# Designing a minibinder against an Alcaligenaceae glutaredoxin domain-containing protein

The site on this glutaredoxin domain-containing protein from Alcaligenaceae posed a problem of mixed chemistry. Hydrophobic side chains offered surface to bury, but they shared the site with carboxylates and exposed backbone groups, which are costly to strip of water without a polar partner. Every structure and outcome described here came from computational prediction, not measurement.

Target sequence: MHIALYTTAACDECAKTKAALVARGIRFTERSVAEHQRALVAKGFDGPPVIAFSVESELVTWQGYRQDLIDLLADLIEYGLLPRHGFRDLCDARDAVLTRFQAMQHIRGHQLDADEFFADHGKHPLYRGAVLLDWLGY

Starting binder, 82 residues: SLDIELPNPHKYEREHGLTRAEYLEEQAERNGEFLRLLETPEGKAERARRKAERKAEAEAALGAETEEEQRRAVARYFGEEQ

Co-folded model of the target and the binder:
Amino acid sequence: MHIALYTTAACDECAKTKAALVARGIRFTERSVAEHQRALVAKGFDGPPVIAFSVESELVTWQGYRQDLIDLLADLIEYGLLPRHGFRDLCDARDAVLTRFQAMQHIRGHQLDADEFFADHGKHPLYRGAVLLDWLGY
Amino acid sequence: SLDIELPNPHKYEREHGLTRAEYLEEQAERNGEFLRLLETPEGKAERARRKAERKAEAEAALGAETEEEQRRAVARYFGEEQ
Repeated sequence: MHIALYTTAACDECAKTKAALVARGIRFTERSVAEHQRALVAKGFDGPPVIAFSVESELVTWQGYRQDLIDLLADLIEYGLLPRHGFRDLCDARDAVLTRFQAMQHIRGHQLDADEFFADHGKHPLYRGAVLLDWLGY
Repeated sequence: SLDIELPNPHKYEREHGLTRAEYLEEQAERNGEFLRLLETPEGKAERARRKAERKAEAEAALGAETEEEQRRAVARYFGEEQ
């Protein structure tokens, strides 16, 4: 899986992010923020590190040191995303990882307001399936 | 939505005149036994088996897009393709 990591020199959060990725056995391609600064600013990133990758044709990005998201990424690499056609049971769905877009689609499919979910759990690029399912009432 | 046939919680709310908060409280009581069973040795073994099956399925799904295609998708997102 191709994972892009944008860093600068003398960056504590970049060092923490690299260490966390290495500890989970996650390969990544390191890139200089200086060589990509215009592109990063155009997308609204204002500081290193930045992570970006494509999974199942969805683009996932974040900035800063995020151990919580790195743990979800490790599970995503090993077990994939929540299938769009669903799971066979709640056990599999609770353990799965889903993107914010997938979470929005499930919430809207239940005729609920995704902004309420984001107010309760934060607006993140990835979620654990159990978080969404508990909020939905399964 | 999920592939398994689970009750739609919002249809249940409408049919029984419950607020979402009332429904969630009732479902937490009903689901408590299920969640406790997941922590038994039998429940943990079943979760491990399902994770192994999921891993095999995920290898196929993640392999559908090559690393070069993934690299190009990132480049396209940042407007750096070509």

The binder's first two helices lay near the target's C-terminus, helix 3 followed an acidic stretch from target Glu78 to Asp95, and helix 4 covered strands and a neighbouring helix. All mutations were in the binder, and each candidate was made from and compared with the baseline, the best design at that point.

1. The first candidate combined p.Asp3Arg, p.His10Ile, p.Gln27Arg and p.Leu62Ala. Binder Asp3 had no steady partner, His10 lay against target His110 and Leu112, Gln27 grazed target Gly137, and loop residue Leu62 met target Ile77 and Gly80. When these mutations were introduced, predicted binding improved, and all were carried forward. Ile10 kept target Leu112, Arg3 and Arg27 brushed target Arg88 and Gly137 respectively, and Ala62 lost contact. Added positive charge may have suited the acidic surface, but no mutation could be credited alone.

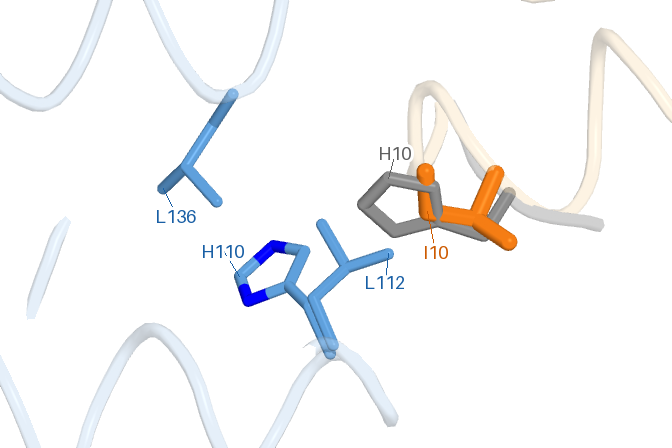
The p.His10Ile site, with the old side chain gray, the new one orange, and target His110, Leu112 and Leu136 blue. Only one of the repeated predictions is pictured each time, with dashes for its possible hydrogen bonds; a bond that most other predictions lack is treated as absent in the text.

2. In helix 2, p.Arg20Ile replaced an arginine that hydrogen-bonded to the backbone of target Trp135 and Leu136. The modelled interface was less stable. Ile20 rested against target His110, while binder Pro9 left the target's C-terminal residues. Isoleucine has no side-chain donor, so a polar tether was probably lost.

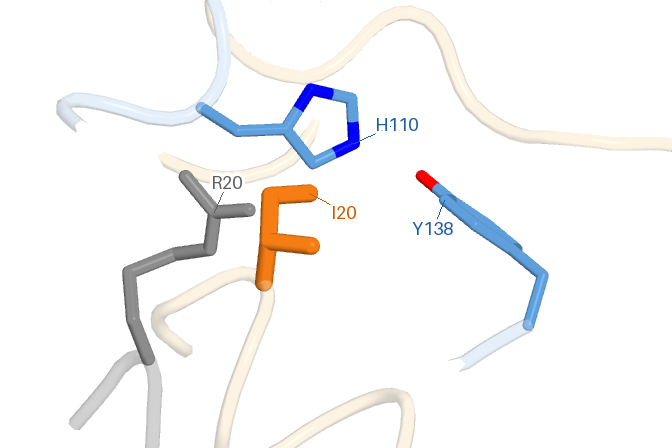
The p.Arg20Ile site with target His110 and Tyr138, the old binder superposed on the new pose.

3. Next, p.Asn31Ile in helix 2 was paired with p.Ala58Arg in helix 3. Asn31 had only brushed target Tyr138, and Ala58 had no stable contact. This binder was a stronger predicted hit and became the baseline. Ile31 stayed peripheral, whereas Arg58 hydrogen-bonded to the backbone of target Glu78 and lay across target Tyr79 and Gly80. Reaching the end of that target helix may have helped, though Ile31 could also have contributed.

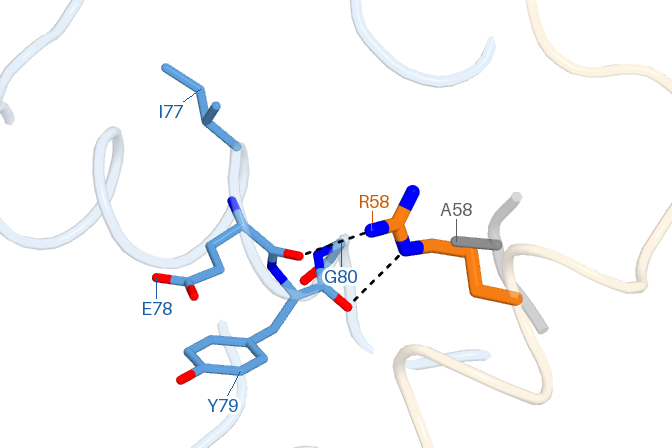
The p.Ala58Arg site with target Ile77, Glu78, Tyr79 and Gly80.

4. The mutation p.Arg58Leu exchanged that arginine, with its bond to target Glu78, for an aliphatic side chain. Predicted binding was left essentially unchanged, and the baseline kept Arg58. Leu58 still covered target Tyr79 and Gly80, suggesting that packing here could serve about as well without the hydrogen bond.

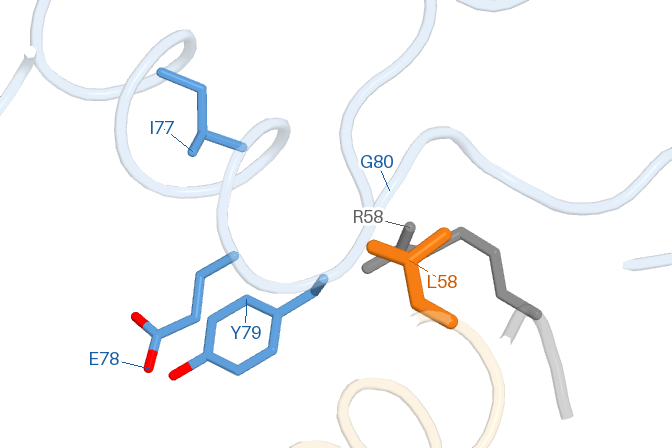
The p.Arg58Leu site beside target Ile77 through Gly80.

5. In helix 1, p.Pro9Leu altered a residue nestled against target Leu136, Gly137 and Tyr138. The interface was predicted to be far less stable. Leu9 missed target Tyr138, binder Leu6 left target Leu90, and binder Arg20 lost its bonds to the target backbone. The compact, rigid proline probably helped to position this whole region.

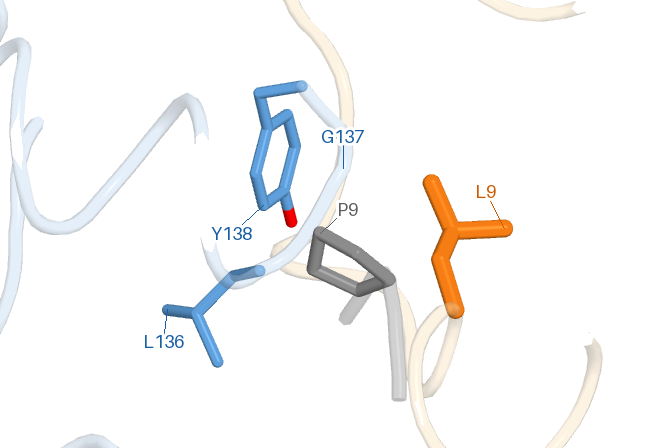
The p.Pro9Leu site with target Leu136, Gly137 and Tyr138, the old binder overlaid on the new pose.

6. This candidate carried p.Arg71Glu in helix 4 and p.Glu80Trp in the following loop. Arg71 had leaned on target His2, while Glu80 had hydrogen-bonded to target His36 and touched target Ala39. The binder was a weaker predicted hit than the baseline. Glu71 gained a salt bridge to target Arg31, but Trp80 kept only packing against target His36. The lost hydrogen bond may have outweighed the new ion pair.

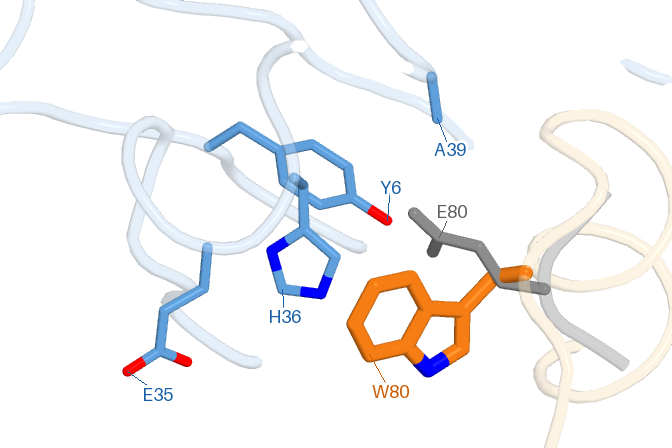
The p.Glu80Trp site with target Tyr6, Glu35, His36 and Ala39.

7. Here p.Pro9Arg, p.Arg50His, p.Arg71Asn and p.Val74Ala came together. Pro9 had met the target's C-terminus, Arg50 had paired with target Asp89, Arg71 had touched target His2, and Val74 had covered target Ala52 and Phe53. With these in the baseline, computed binding was greatly weakened. His50 still hydrogen-bonded to target Asp89, but Arg9 made only glancing contact, Asn71 disengaged, and Ala74 shifted to target His2. Losing the proline was a likely cause, perhaps compounded by poorer strand coverage.

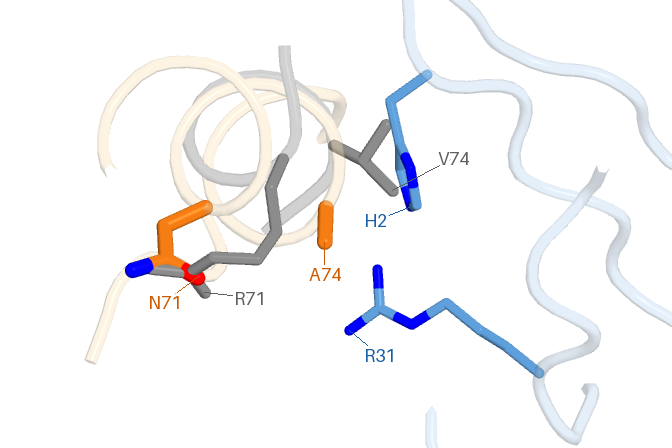
The p.Val74Ala and p.Arg71Asn sites with target His2 and Arg31, the old binder superposed on the new pose.

8. Helix 3 received p.Arg54Leu and p.Arg58Thr. Arg54 had hydrogen-bonded to the backbone of target Tyr79 and Gly80 and paired with target Asp92, while Arg58 had bonded to target Glu78. The modelled interface was much less stable. Leu54 merely rested against target Pro83 and Asp92, and Thr58 bonded to the backbone of target Tyr79. Because position 58 had tolerated leucine, suspicion fell on the loss of Arg54's polar network, although threonine was not tested alone.

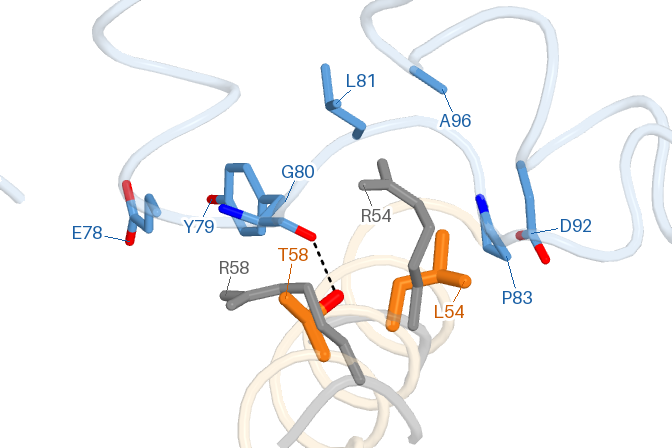
The p.Arg54Leu and p.Arg58Thr sites with target Glu78, Tyr79, Gly80, Pro83 and Asp92.

9. The mutations p.Arg3Asp, p.Ile10His, p.Arg27Gln and p.Ile31Asn restored starting residues. Neither arginine had a steady partner in the baseline, Ile10 lay against target His110 and Leu112, and Ile31 skimmed the target's C-terminus. This binder was a far weaker predicted hit. Gln27 and Asn31 hydrogen-bonded to the backbone of target Tyr138, but His10 only grazed target His110. Reduced hydrophobic packing and a more negative charge were both possible reasons.

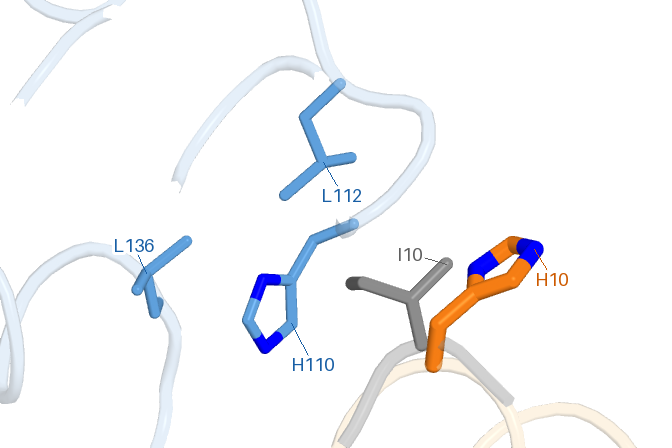
The p.Ile10His site with target His110, Leu112 and Leu136.

10. Another candidate joined p.Pro9Leu, p.Ile10Val, p.Arg50Asn and p.Arg54Trp. The helix 1 pair had covered the target's C-terminus and its His110 and Leu112, and the arginines had paired with target Asp89 and Asp92. When these were introduced, predicted binding fell sharply. Leu9 met target His110 and Leu136, Val10 moved to target Gln111, and Asn50 bonded to target Asp92. Trp54 packed broadly but lacked arginine's polar bonds, which may have added to the cost already seen for Leu9.

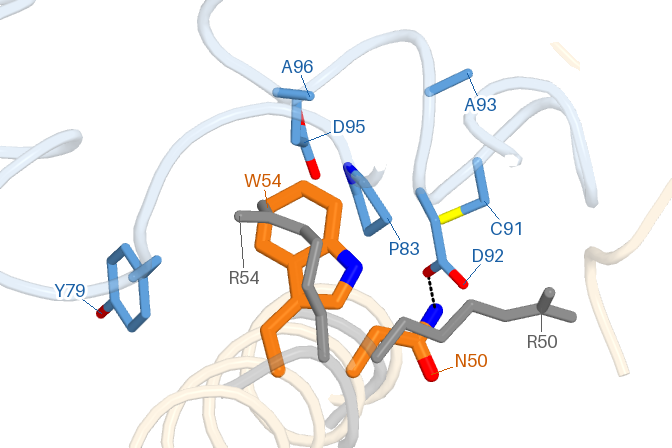
The p.Arg54Trp and p.Arg50Asn sites with target Tyr79, Pro83, Asp92, Asp95 and Ala96.

11. In helix 3, p.Lys51Tyr replaced a lysine lying against target Tyr79. The interface was computed to be less stable. Tyr51 touched target Glu78 as well as Tyr79, but binder Arg54 lost target Pro83. A flexible cation probably suited these acidic surroundings better than a bulky neutral ring.

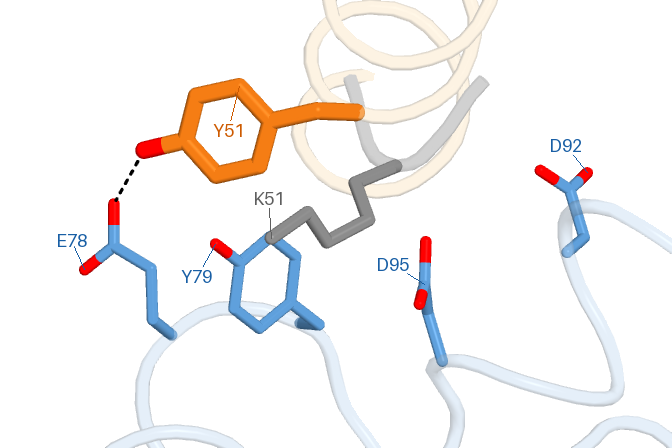
The p.Lys51Tyr site with target Glu78, Tyr79, Asp92 and Asp95.

12. The next set was p.Lys55Met, p.Glu65Tyr, p.Arg71Tyr and p.Phe78His. Lys55 had touched target Tyr79, Glu65 had hydrogen-bonded to target Ser54, Glu56 and Ser57, and Arg71 had met target His2. Phe78 had sat among target Tyr6, Ala39, Leu40, Lys43, Phe45 and Ala52. The binder was a much weaker predicted hit. Met55 moved to target Glu78 and Tyr71 bonded to target Arg31, but Tyr65 disengaged and His78 reached only part of the pocket. A polar ring in that largely hydrophobic space, and the loss of Glu65's bonds, were plausible causes.

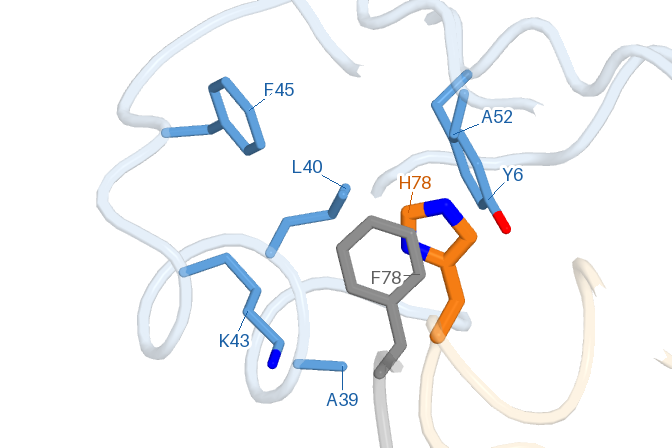
The p.Phe78His site with target Tyr6, Ala39, Leu40, Lys43, Phe45 and Ala52.

13. The pair p.Glu13Ala and p.Ile31Asn changed a helix 1 glutamate with no lasting target contact and an isoleucine that skimmed target Gly137 and Tyr138. On their introduction, modelled binding weakened. Ala13 remained out of contact and Asn31 only brushed target Asp134 and Tyr138, so the contacts offered little explanation.

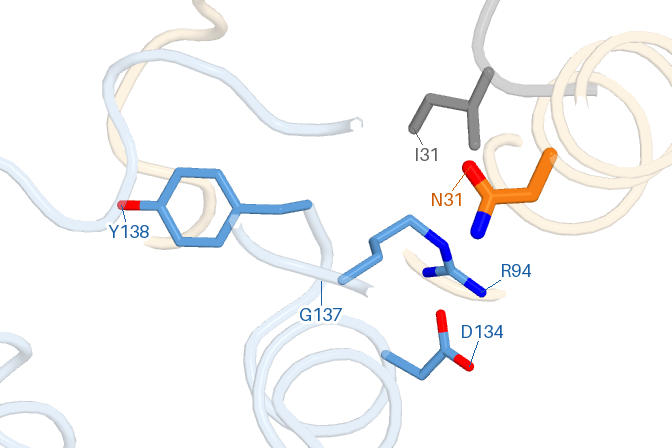
The p.Ile31Asn site with target Arg94, Asp134, Gly137 and Tyr138.

14. This candidate combined p.Ile4Phe, in the N-terminal loop against target Leu90, with p.Arg47Lys, at a helix 3 salt bridge to target Asp95. The predicted interface was less stable. Both contacts survived, and Phe4 added a main-chain hydrogen bond to target Leu90. However, binder Arg54 lost its bonds to target Tyr79 and Gly80, so the cost may have been indirect.

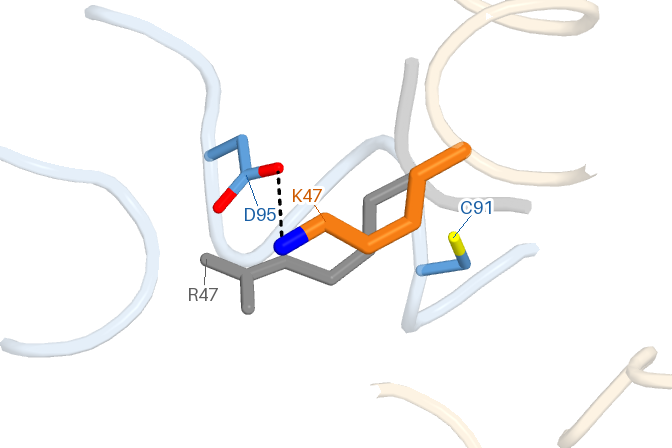
The p.Arg47Lys site with target Cys91 and Asp95.

15. In helix 3, p.Arg50Gly removed a side chain that formed a salt bridge with target Asp89 and lay along target Cys91 and Asp92. This binder was a stronger predicted hit and became the baseline. Gly50 scarcely reached the target, while binder Arg3 took over target Asp89 and binder Arg27 paired with target Asp134. Removing bulk may have let the surfaces settle together, but the Arg27 pairing had also appeared in weaker candidates and could not alone explain the gain.

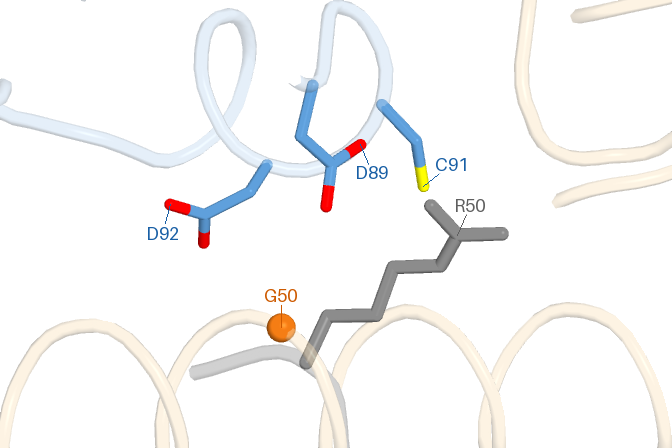
The p.Arg50Gly site with target Asp89, Cys91 and Asp92.

16. Then p.Glu13His was combined with p.Tyr23Arg. Glu13 had no steady partner, whereas Tyr23 in helix 2 lay on target Gly137 and hydrogen-bonded to its backbone. With both introduced, predicted binding weakened. Neither new side chain held the target, and binder Arg20 lost its bonds to target Trp135 and Leu136. The grip on the target's C-terminus had apparently loosened, through either mutation or both.

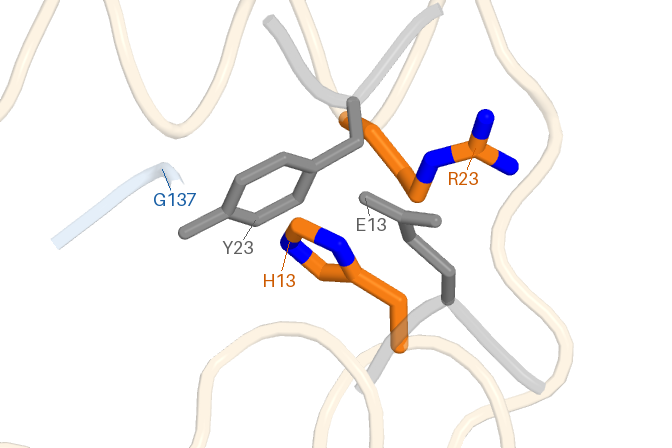
The p.Tyr23Arg and p.Glu13His sites with target Gly137.

17. The mutation p.Glu13His was also made alone, again replacing a glutamate that lacked a target partner. The modelled interface was less stable than the baseline's. His13 stayed out of contact, yet binder Pro9 and Arg20 both lost target Leu136. Glu13 may have supported the local fold, and the previous result could not be assigned to Tyr23 alone.

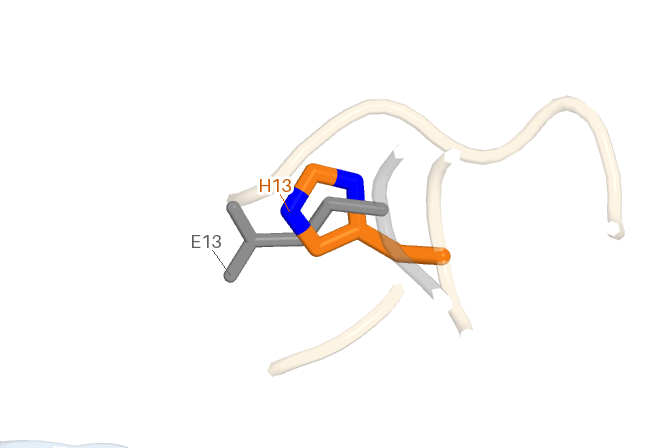
The p.Glu13His site, with no target residue near enough to be drawn.

The best design was candidate 15, predicted to bind far better than the start. It carried p.Asp3Arg, p.His10Ile, p.Gln27Arg, p.Asn31Ile, p.Arg50Gly, p.Ala58Arg and p.Leu62Ala.

Final sequence: SLRIELPNPIKYEREHGLTRAEYLEERAERIGEFLRLLETPEGKAERARGKAERKAEREAAAGAETEEEQRRAVARYFGEEQ

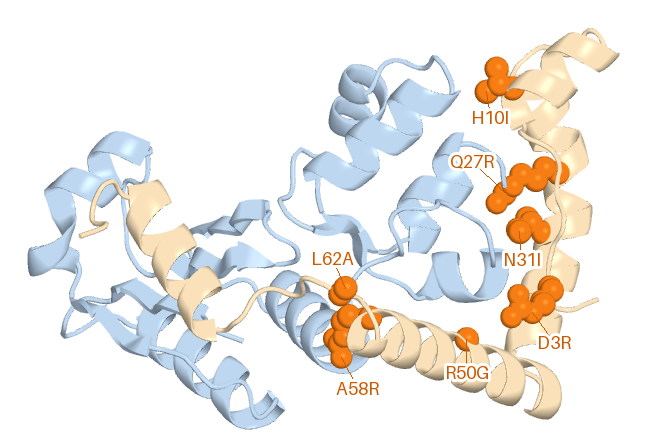
The final complex, with the target pale blue, the binder pale orange, and side chains that differ from the start as orange spheres.

Around the target's C-terminus, the predictions favored a compact proline at binder position 9 and an arginine at 20 to hydrogen-bond to the backbone. They also favored keeping Glu13, despite its distance from the target. Hydrophobic Ile10 and Ile31, cationic Arg3 and Arg27, and hydrogen-bonding Tyr23 were supported only by combined mutations.

Along the acidic stretch, the predictions favored selectively placed cations: binder Lys51 and, probably, Arg54, which engaged both backbone and carboxylate. Position 58 accepted arginine or leucine over target Tyr79 and Gly80, while position 50 did better with glycine than with a salt-bridging arginine. In and around helix 4, grouped mutations pointed to hydrophobic Val74 and Phe78 flanked by hydrogen-bonding Glu65 and Glu80.

The changes to avoid, on these predictions, were larger side chains at binder position 9, nonpolar replacements at 20 and probably 54, tyrosine at 51, and probably a polar ring at 78. A new salt bridge or hydrogen bond was by itself a poor guide, since several candidates gained one and were still predicted to bind more weakly.